Engineer: The target is ribosomal-protein-alanine N-acetyltransferase from Hyphomicrobiales: MSGFLFSKTEFVVNPIAVDDSDVLHEIHKKSFYHAWDDATFSAFLTDPRIFGFTAGPIGKPAKVAGFVLCRLVVDEAEILTIAVHPRFRAKGIGHKLMDAVFRYLYQQRAKELFLDVDENNLAALSLYKSFGFGEVGRRPGYYQTDKGHSDALIMRRTIQQQAG

The starting nanobody, numbered sequentially along its chain, is: QVQLVESGGGLVQPGGSLRLSCAASGSILDLRLVGWYRQAPGEQRESVASMNLYGSKNYADSVKGRFTISRDNAKNTVALQMNSLKPEDTAVYYCHAEGPPGRRMEVYWGQGTQVTVSS

Co-folded model of the target and the binder:
């Protein structure tokens, strides 16, 4: 049996391109109760402050398994959304995407990275805590769910510190 | 910096309808929360309706089923459709927004537009 029969798929991370809007929309729809539409993704992807990464199987660059979309303004960054296609979950893709975000932000001399996350999204909270994010605030009732509303936790991670 | 300008207020009879609009000077995609507050004479300003970046909506109990918040990302506007208006809805209505998290997290307010529900 070749190594390709072991179900272990290697993933590569690439910068998001403007042409990715349709596939990002489809993955986002599978991940969120309220998903952005394609026009919203197109608007973000043409904004020069926006950056992000896709993850896909090696050798299949058109097959996107997950993505992260971020905004950088001066030295503060924000994760706007991160999603992994359900068929590719639990394969470390979220970690690979986050690694790419941090590498980029170190290069850009960003100082802080922020996000809003549903207080009930335990998988995302676990991922963010593993990257050193801490809770710094809350937006009451920010998310609509099938069981009513839940708060957004505002989380922060310091990226670079200039030692004296 | 974002500037918010309301329009559509006025005098209306009980049971009537009004549509408020709020124009933002920048892209509302830069905002995390947009919405409406109101303040009647002698009362504290209270949240009426809000909408996050994802389209999730929240309403005060007193307006549920009668008011609908919406937004148009291309036109950078937020609207409040107010139906079945009651005298207790009489207030100054303010467009409201919250910026992204971090040092740039600011709360923005419009100047307000008067809504009067009276015979």
């Amino acid at each position: 049996m070749s190594g390709f029969l072991f179900s272990k798929t290697e993933f590569v991370v690439n910068p998001i391109a403007v042409d990715d809007s349709d596939v990002l929309h489809e993955i986002h729809k599978k991940s969120f109760y309220h998903a952005w539409d394609d026009a919203t993704f197109s608007a973000f992807l043409t904004d020069p402050r926006i950056f992000g990464f896709t993850a896909g199987p090696i050798g299949k660059p058109a097959k996107v398994a997950g993505f992260v979309l971020c905004r950088l303004v001066v030295d503060e960054a924000e994760i706007l959304t991160i999603a992994v296609h359900p068929r590719f979950r639990a394969k470390g893709i979220g970690h690979k995407l986050m690694d790419a975000v941090f590498r980029y932000l170190y290069q850009q001399r960003a100082k802080e990275l922020f996000l809003d996350v549903d207080e009930n999204n335990l998988a995302a909270l676990s991922l963010y805590k593993s990257f050193g994010f801490g809770e710094v605030g809350r937006r009451p009732g920010y998310y609509q769910t099938d069981k009513g509303h839940s708060d957004a936790l505002i989380m922060r991670r310091t990226i670079q510190q200039q030692a004296g | 910096q974002v500037q918010l300008v309301e329009s559509g207020g006025g005098l209306v009879q009980p049971g009537g309808s009004l549509r408020l609009s709020c124009a933002a000077s920048g892209s509302i995609l830069d905002l995390r929360l947009v919405g409406w507050y109101r303040q009647a004479p002698g009362e504290q300003r209270e949240s009426v309706a809000s909408m996050n970046l994802y389209g999730s909506k929240n309403y005060a109990d007193s307006v549920k089923g009668r008011f609908t918040i919406s937004r148009d990302n291309a036109k950078n506007t937020v609207a409040l459709q107010m139906n079945s208006l009651k005298p207790e809805d009489t207030a100054v209505y303010y467009c409201h927004a919250e910026g992204p998290p971090g040092r740039r997290m600011e709360v923005y307010w419009g100047q307000g537009t008067q809504v009067t529900v009276s015979s």

How does it sit?

Analyst: In CDR1, L29 rests against target F44, D30 pairs with target R49 and R71, and R32 with target E78. CDR2 meets target W36, Y142 and Y143. In CDR3, E98 pairs with target R139, and R103 with target D75 and E76. Every structure and binding outcome here is a prediction from a modelled interface, with nothing measured.

Engineer: What does the first trial, M105->E in CDR3, do?

Analyst: The modelled interface deteriorates. Methionine lies against target I154, whereas glutamate forms a salt bridge with target R139. Binder P101 also loses I154, so the charge pair apparently cannot repay the lost hydrophobic contact.

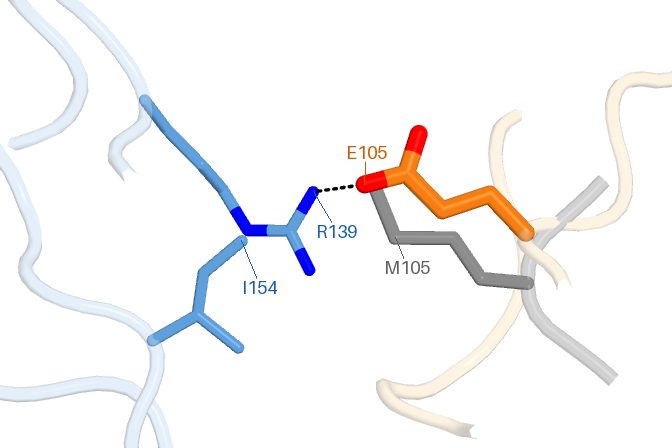
M105->E beside target R139 and I154, with the old side chain gray, the new one orange and target residues blue. In every panel, a dashed line is a polar contact in that particular model; some don't hold up in repeat predictions, and the text doesn't count them.

Engineer: And L29->Q in CDR1?

Analyst: The variant is far less likely to bind, by the model. Leucine touches target F44, and with glutamine no reliable pose emerges. That aromatic ring probably needs a nonpolar partner.

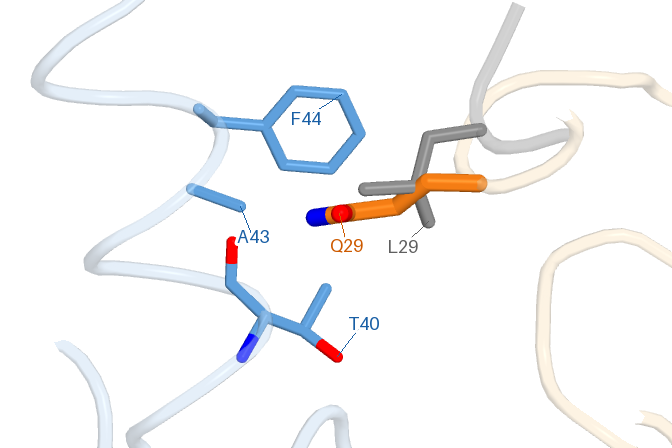
L29->Q laid onto the earlier pose, with target T40, A43 and F44.

Engineer: What about S56->Y in CDR2?

Analyst: It makes binding less likely in the model. Tyrosine reaches target H34 but gives up serine's hydrogen bond to the target Q144 backbone, and binder K57 loses its bond to target H149. The ring may crowd this loop.

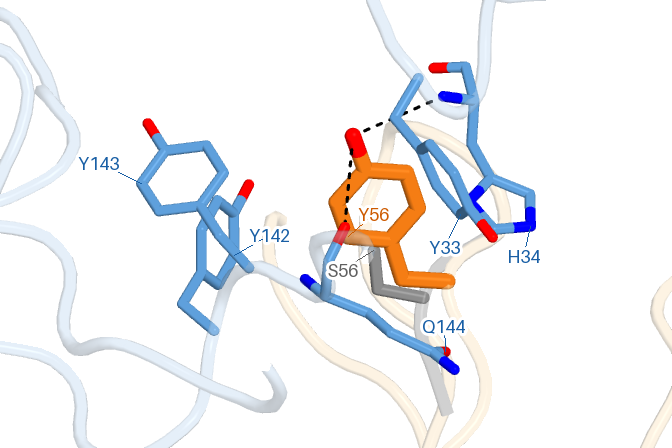
S56->Y with target H34, Y143 and Q144.

Engineer: How does L33->R in CDR1 fare?

Analyst: The modelled interface improves, and this becomes the current lead. Arginine preserves leucine's contact with target Y142 and adds a hydrogen bond to the target P140 backbone, which plausibly explains the gain.

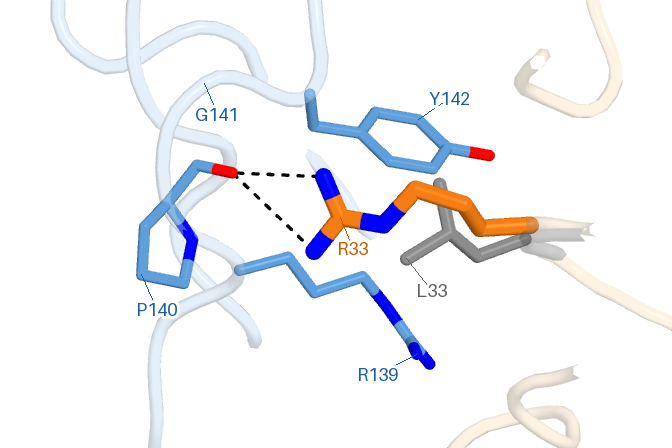
L33->R with target P140, G141 and Y142.

Engineer: And next door, R32->K?

Analyst: Binding becomes more likely, by the model, so K32 joins R33 in the current lead. Both side chains form salt bridges with target E78 and D116, but lysine avoids arginine's close approach to the positive charges of target R71 and R139. It probably suffers less repulsion.

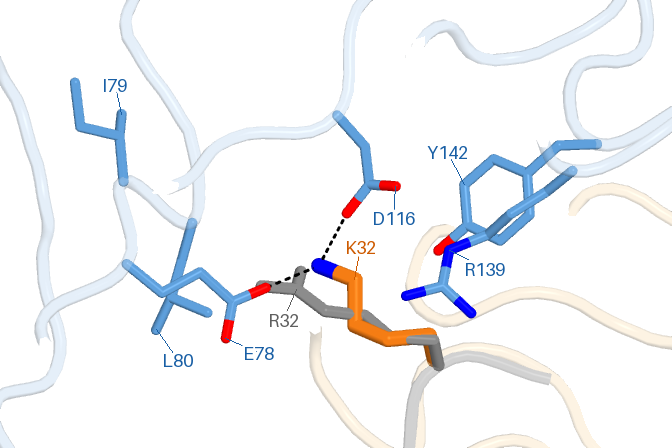
R32->K with target E78, D116, R139 and Y142.

Engineer: What happens with P101->E in CDR3?

Analyst: The modelled interface deteriorates sharply. Proline sits against target E78, F114 and I154, while glutamate finds no lasting partner, and binder L53 loses target W36 and F44. A negative charge seems ill suited to a hydrophobic patch bordered by acids.

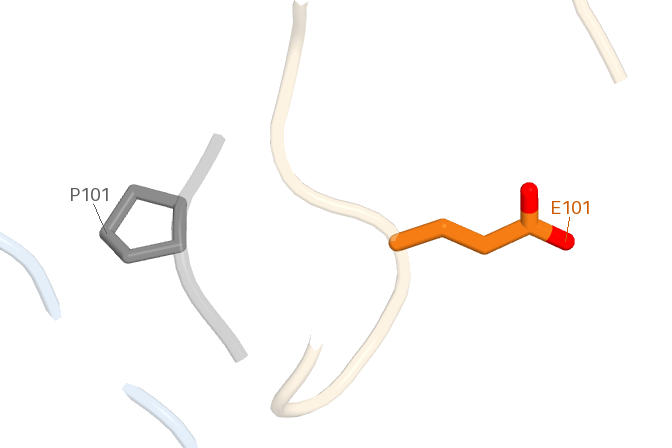
P101->E, with the old binder laid onto the new pose and no target residue near enough to draw.

Engineer: And N58->W in CDR2?

Analyst: By the model, it is much less likely to bind. Asparagine touches target H149, but tryptophan ends up against target R49 in a shifted pose, and binder R103 loses its salt bridge to target D75. The indole may not fit the original arrangement.

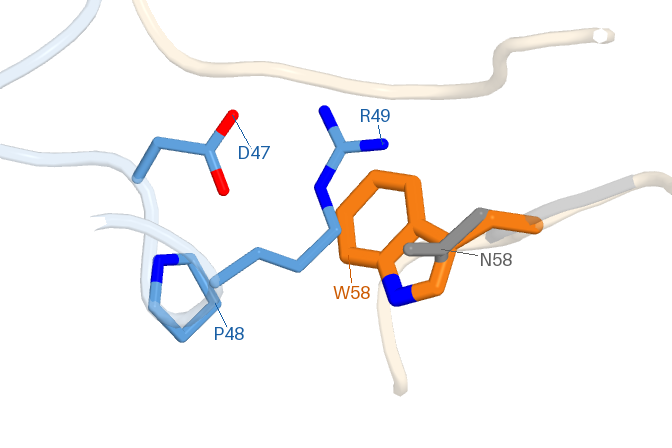
N58->W, with the old binder laid onto the new pose, near target D47, P48 and R49.

Engineer: What about N52->R, also in CDR2?

Analyst: The modelled interface is far worse. Asparagine lies against target Y142 and hydrogen-bonds to its backbone. With arginine the model cannot place the binder dependably, so a lack of room is only a guess.

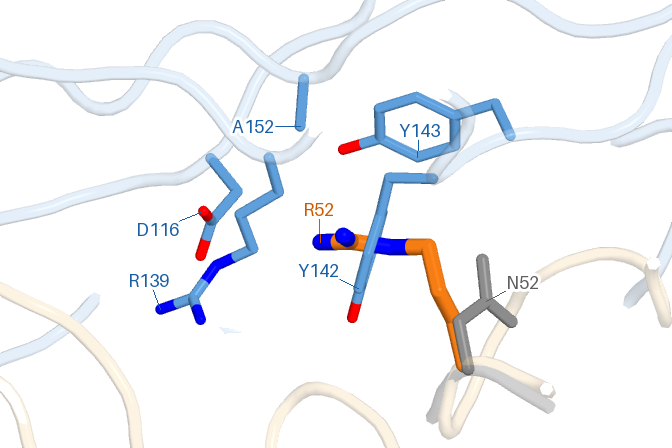
N52->R laid onto the earlier pose, with target D116, R139, Y142 and Y143.

Engineer: Back in CDR1, what does K32->Q do?

Analyst: Predicted binding becomes far less likely. Lysine's salt bridges to target E78 and D116 vanish, and glutamine only grazes target R71 and E78. Since both lysine and arginine do better, positive charge appears to matter here.

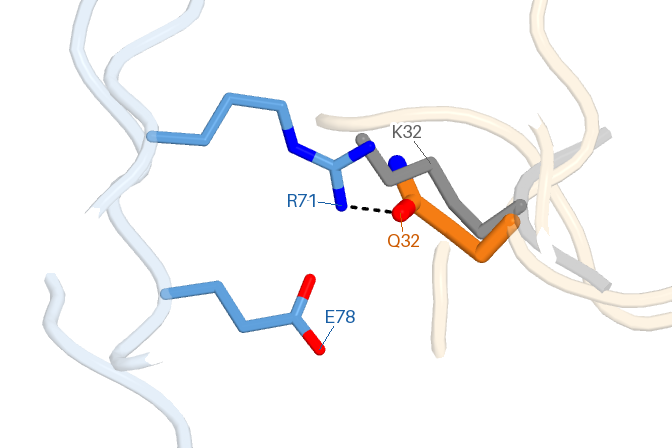
K32->Q, with the old binder laid onto the new pose, near target R71 and E78.

Engineer: How about N52->F?

Analyst: The modelled interface deteriorates greatly. Phenylalanine still touches target Y142 but cannot make asparagine's hydrogen bond, and binder L53, S56 and K57 lose hydrogen bonds too. Together with arginine, this suggests the position needs a compact polar side chain.

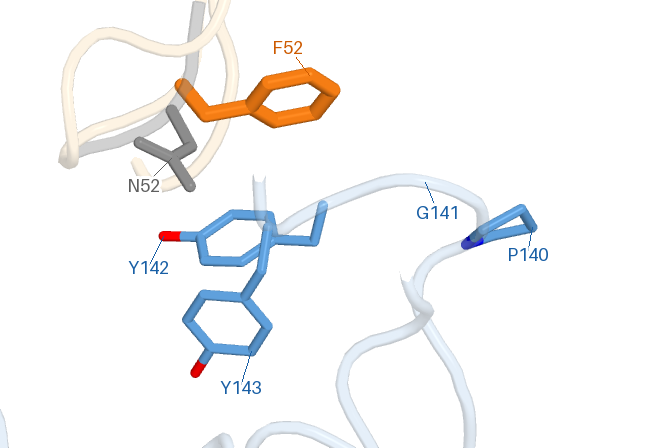
N52->F with target P140, G141, Y142 and Y143.

Engineer: And K57->T in CDR2?

Analyst: The modelled interface is essentially unchanged, so the current lead keeps lysine. Both residues bond to target H149 through their own backbone, which may be why the side chain matters little.

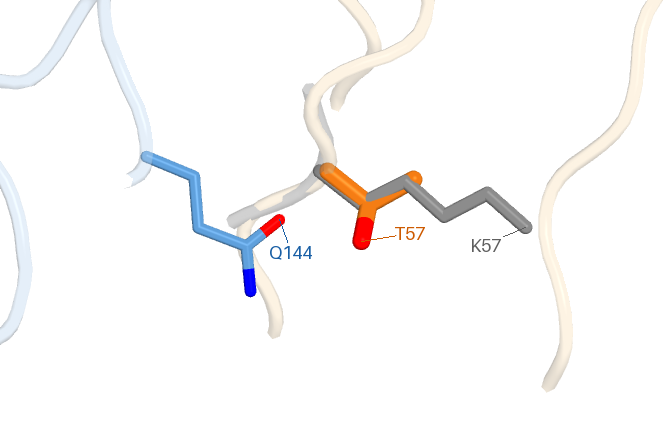
K57->T beside target Q144.

Engineer: What does G102->Q do in CDR3?

Analyst: The model rates it less likely to bind. Glycine only brushes target E76 and F114. Glutamine makes fuller contact with E76, but binder L53 loses target W36 and binder K32 loses some contact with target E78. Perhaps the loop relies on glycine's flexibility.

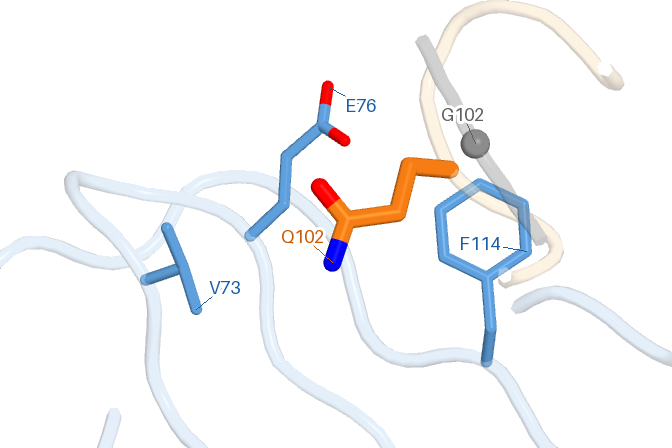
G102->Q with target V73, E76 and F114.

Engineer: And G99->P in the same loop?

Analyst: The modelled interface improves, and the current lead takes on P99. The backbone hydrogen bond to target R139 persists. Elsewhere, binder P101 gains target L115, Y54 gains target H34 and S56 bonds to target Q144, though other contacts lapse. Proline may stiffen the loop in a useful shape, but the contacts alone do not establish that.

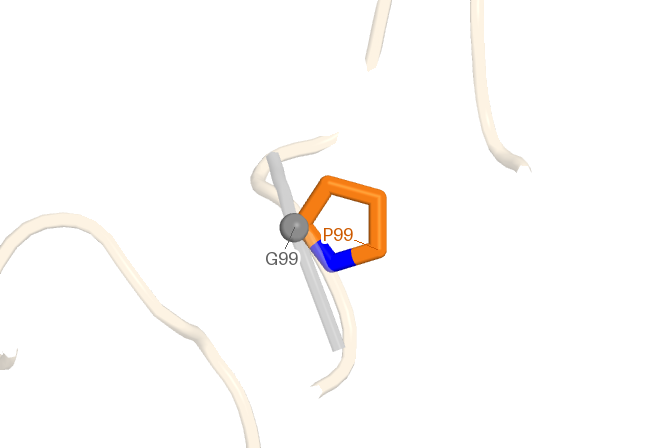
G99->P, with no target residue near enough to draw.

Engineer: What about L53->I in CDR2?

Analyst: It is about as likely to bind, by the model, and leucine stays. Isoleucine keeps target W36 but loses target F44, while binder D30 gains contact with target R71. Either aliphatic shape seems acceptable.

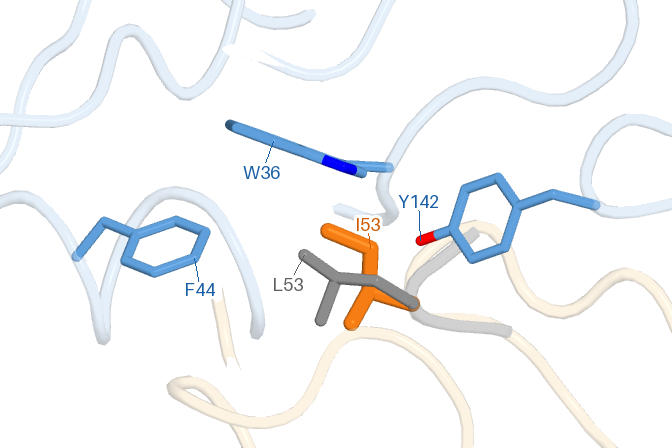
L53->I with target W36, F44 and Y142.

Engineer: How does P101->F fare?

Analyst: The modelled interface deteriorates. Proline now nestles against target E78, F114, L115 and D116. Phenylalanine keeps F114 but otherwise meets target V136 and I154, and binder R103 loses its salt bridges to target D75 and E76. The larger ring probably displaces the loop.

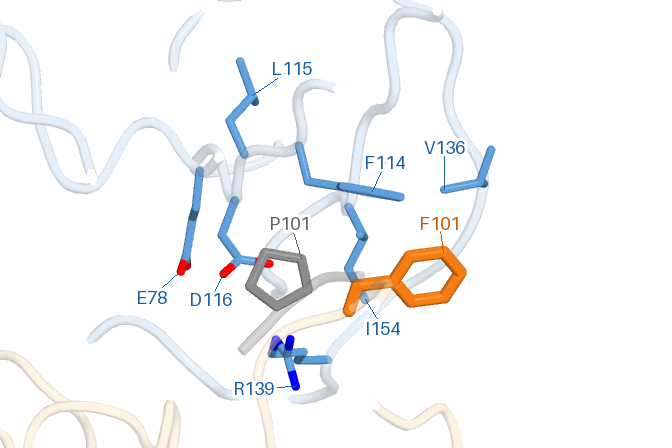
P101->F with target F114, L115, V136 and I154.

Engineer: And P101->R?

Analyst: This substitution makes binding less likely in the model. Arginine gives up proline's contacts and only skims target E76 and R139, while binder R103 loses its salt bridge to target D75. With acidic, aromatic and basic replacements all behind, proline's compact, rigid shape seems to be what fits.

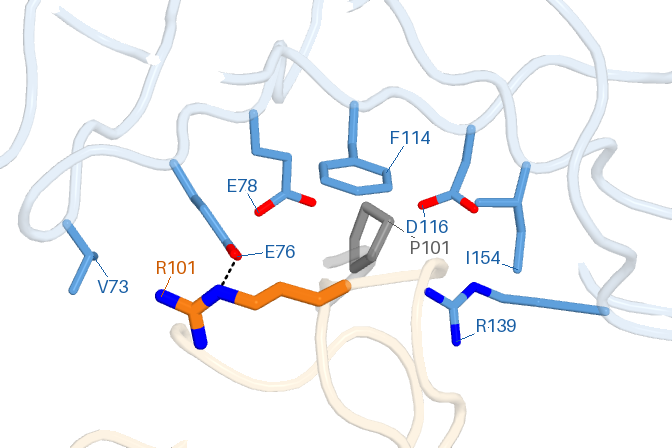
P101->R with target E76, E78, F114 and R139.

Engineer: Which design is best overall?

Analyst: The one carrying R32->K/L33->R/G99->P. By the model, it is far more likely to bind than the start, and its interface is predicted with confidence. Its sequence is: QVQLVESGGGLVQPGGSLRLSCAASGSILDLKRVGWYRQAPGEQRESVASMNLYGSKNYADSVKGRFTISRDNAKNTVALQMNSLKPEDTAVYYCHAEPPPGRRMEVYWGQGTQVTVSS

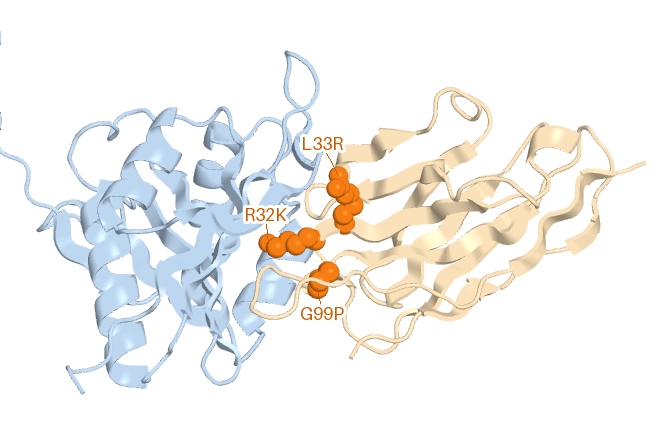
The final complex, with the target pale blue, the binder pale orange and the changed side chains as orange spheres.

Engineer: So what does this target want from a binder?

Analyst: In CDR1, the predictions favor nonpolar L29 against target F44, lysine at 32 for target E78 and D116, and arginine at 33 to reach the target P140 backbone. In CDR2, they favor compact polar residues at 52, 56 and 58 along target Y142, Q144 and H149, and leucine or isoleucine at 53 against target W36. In CDR3, they favor prolines at 99 and 101, glycine at 102 and hydrophobic M105 against target I154.

Binder D30, E98 and R103 supply salt bridges, and Y54 sits among the target's aromatic rings, though no trial varies them. The predictions argue against bulky residues at 52, 56, 58 and 101, removing the charge at 32, and placing polar or acidic side chains against the hydrophobic patches at target F44, F114 and I154.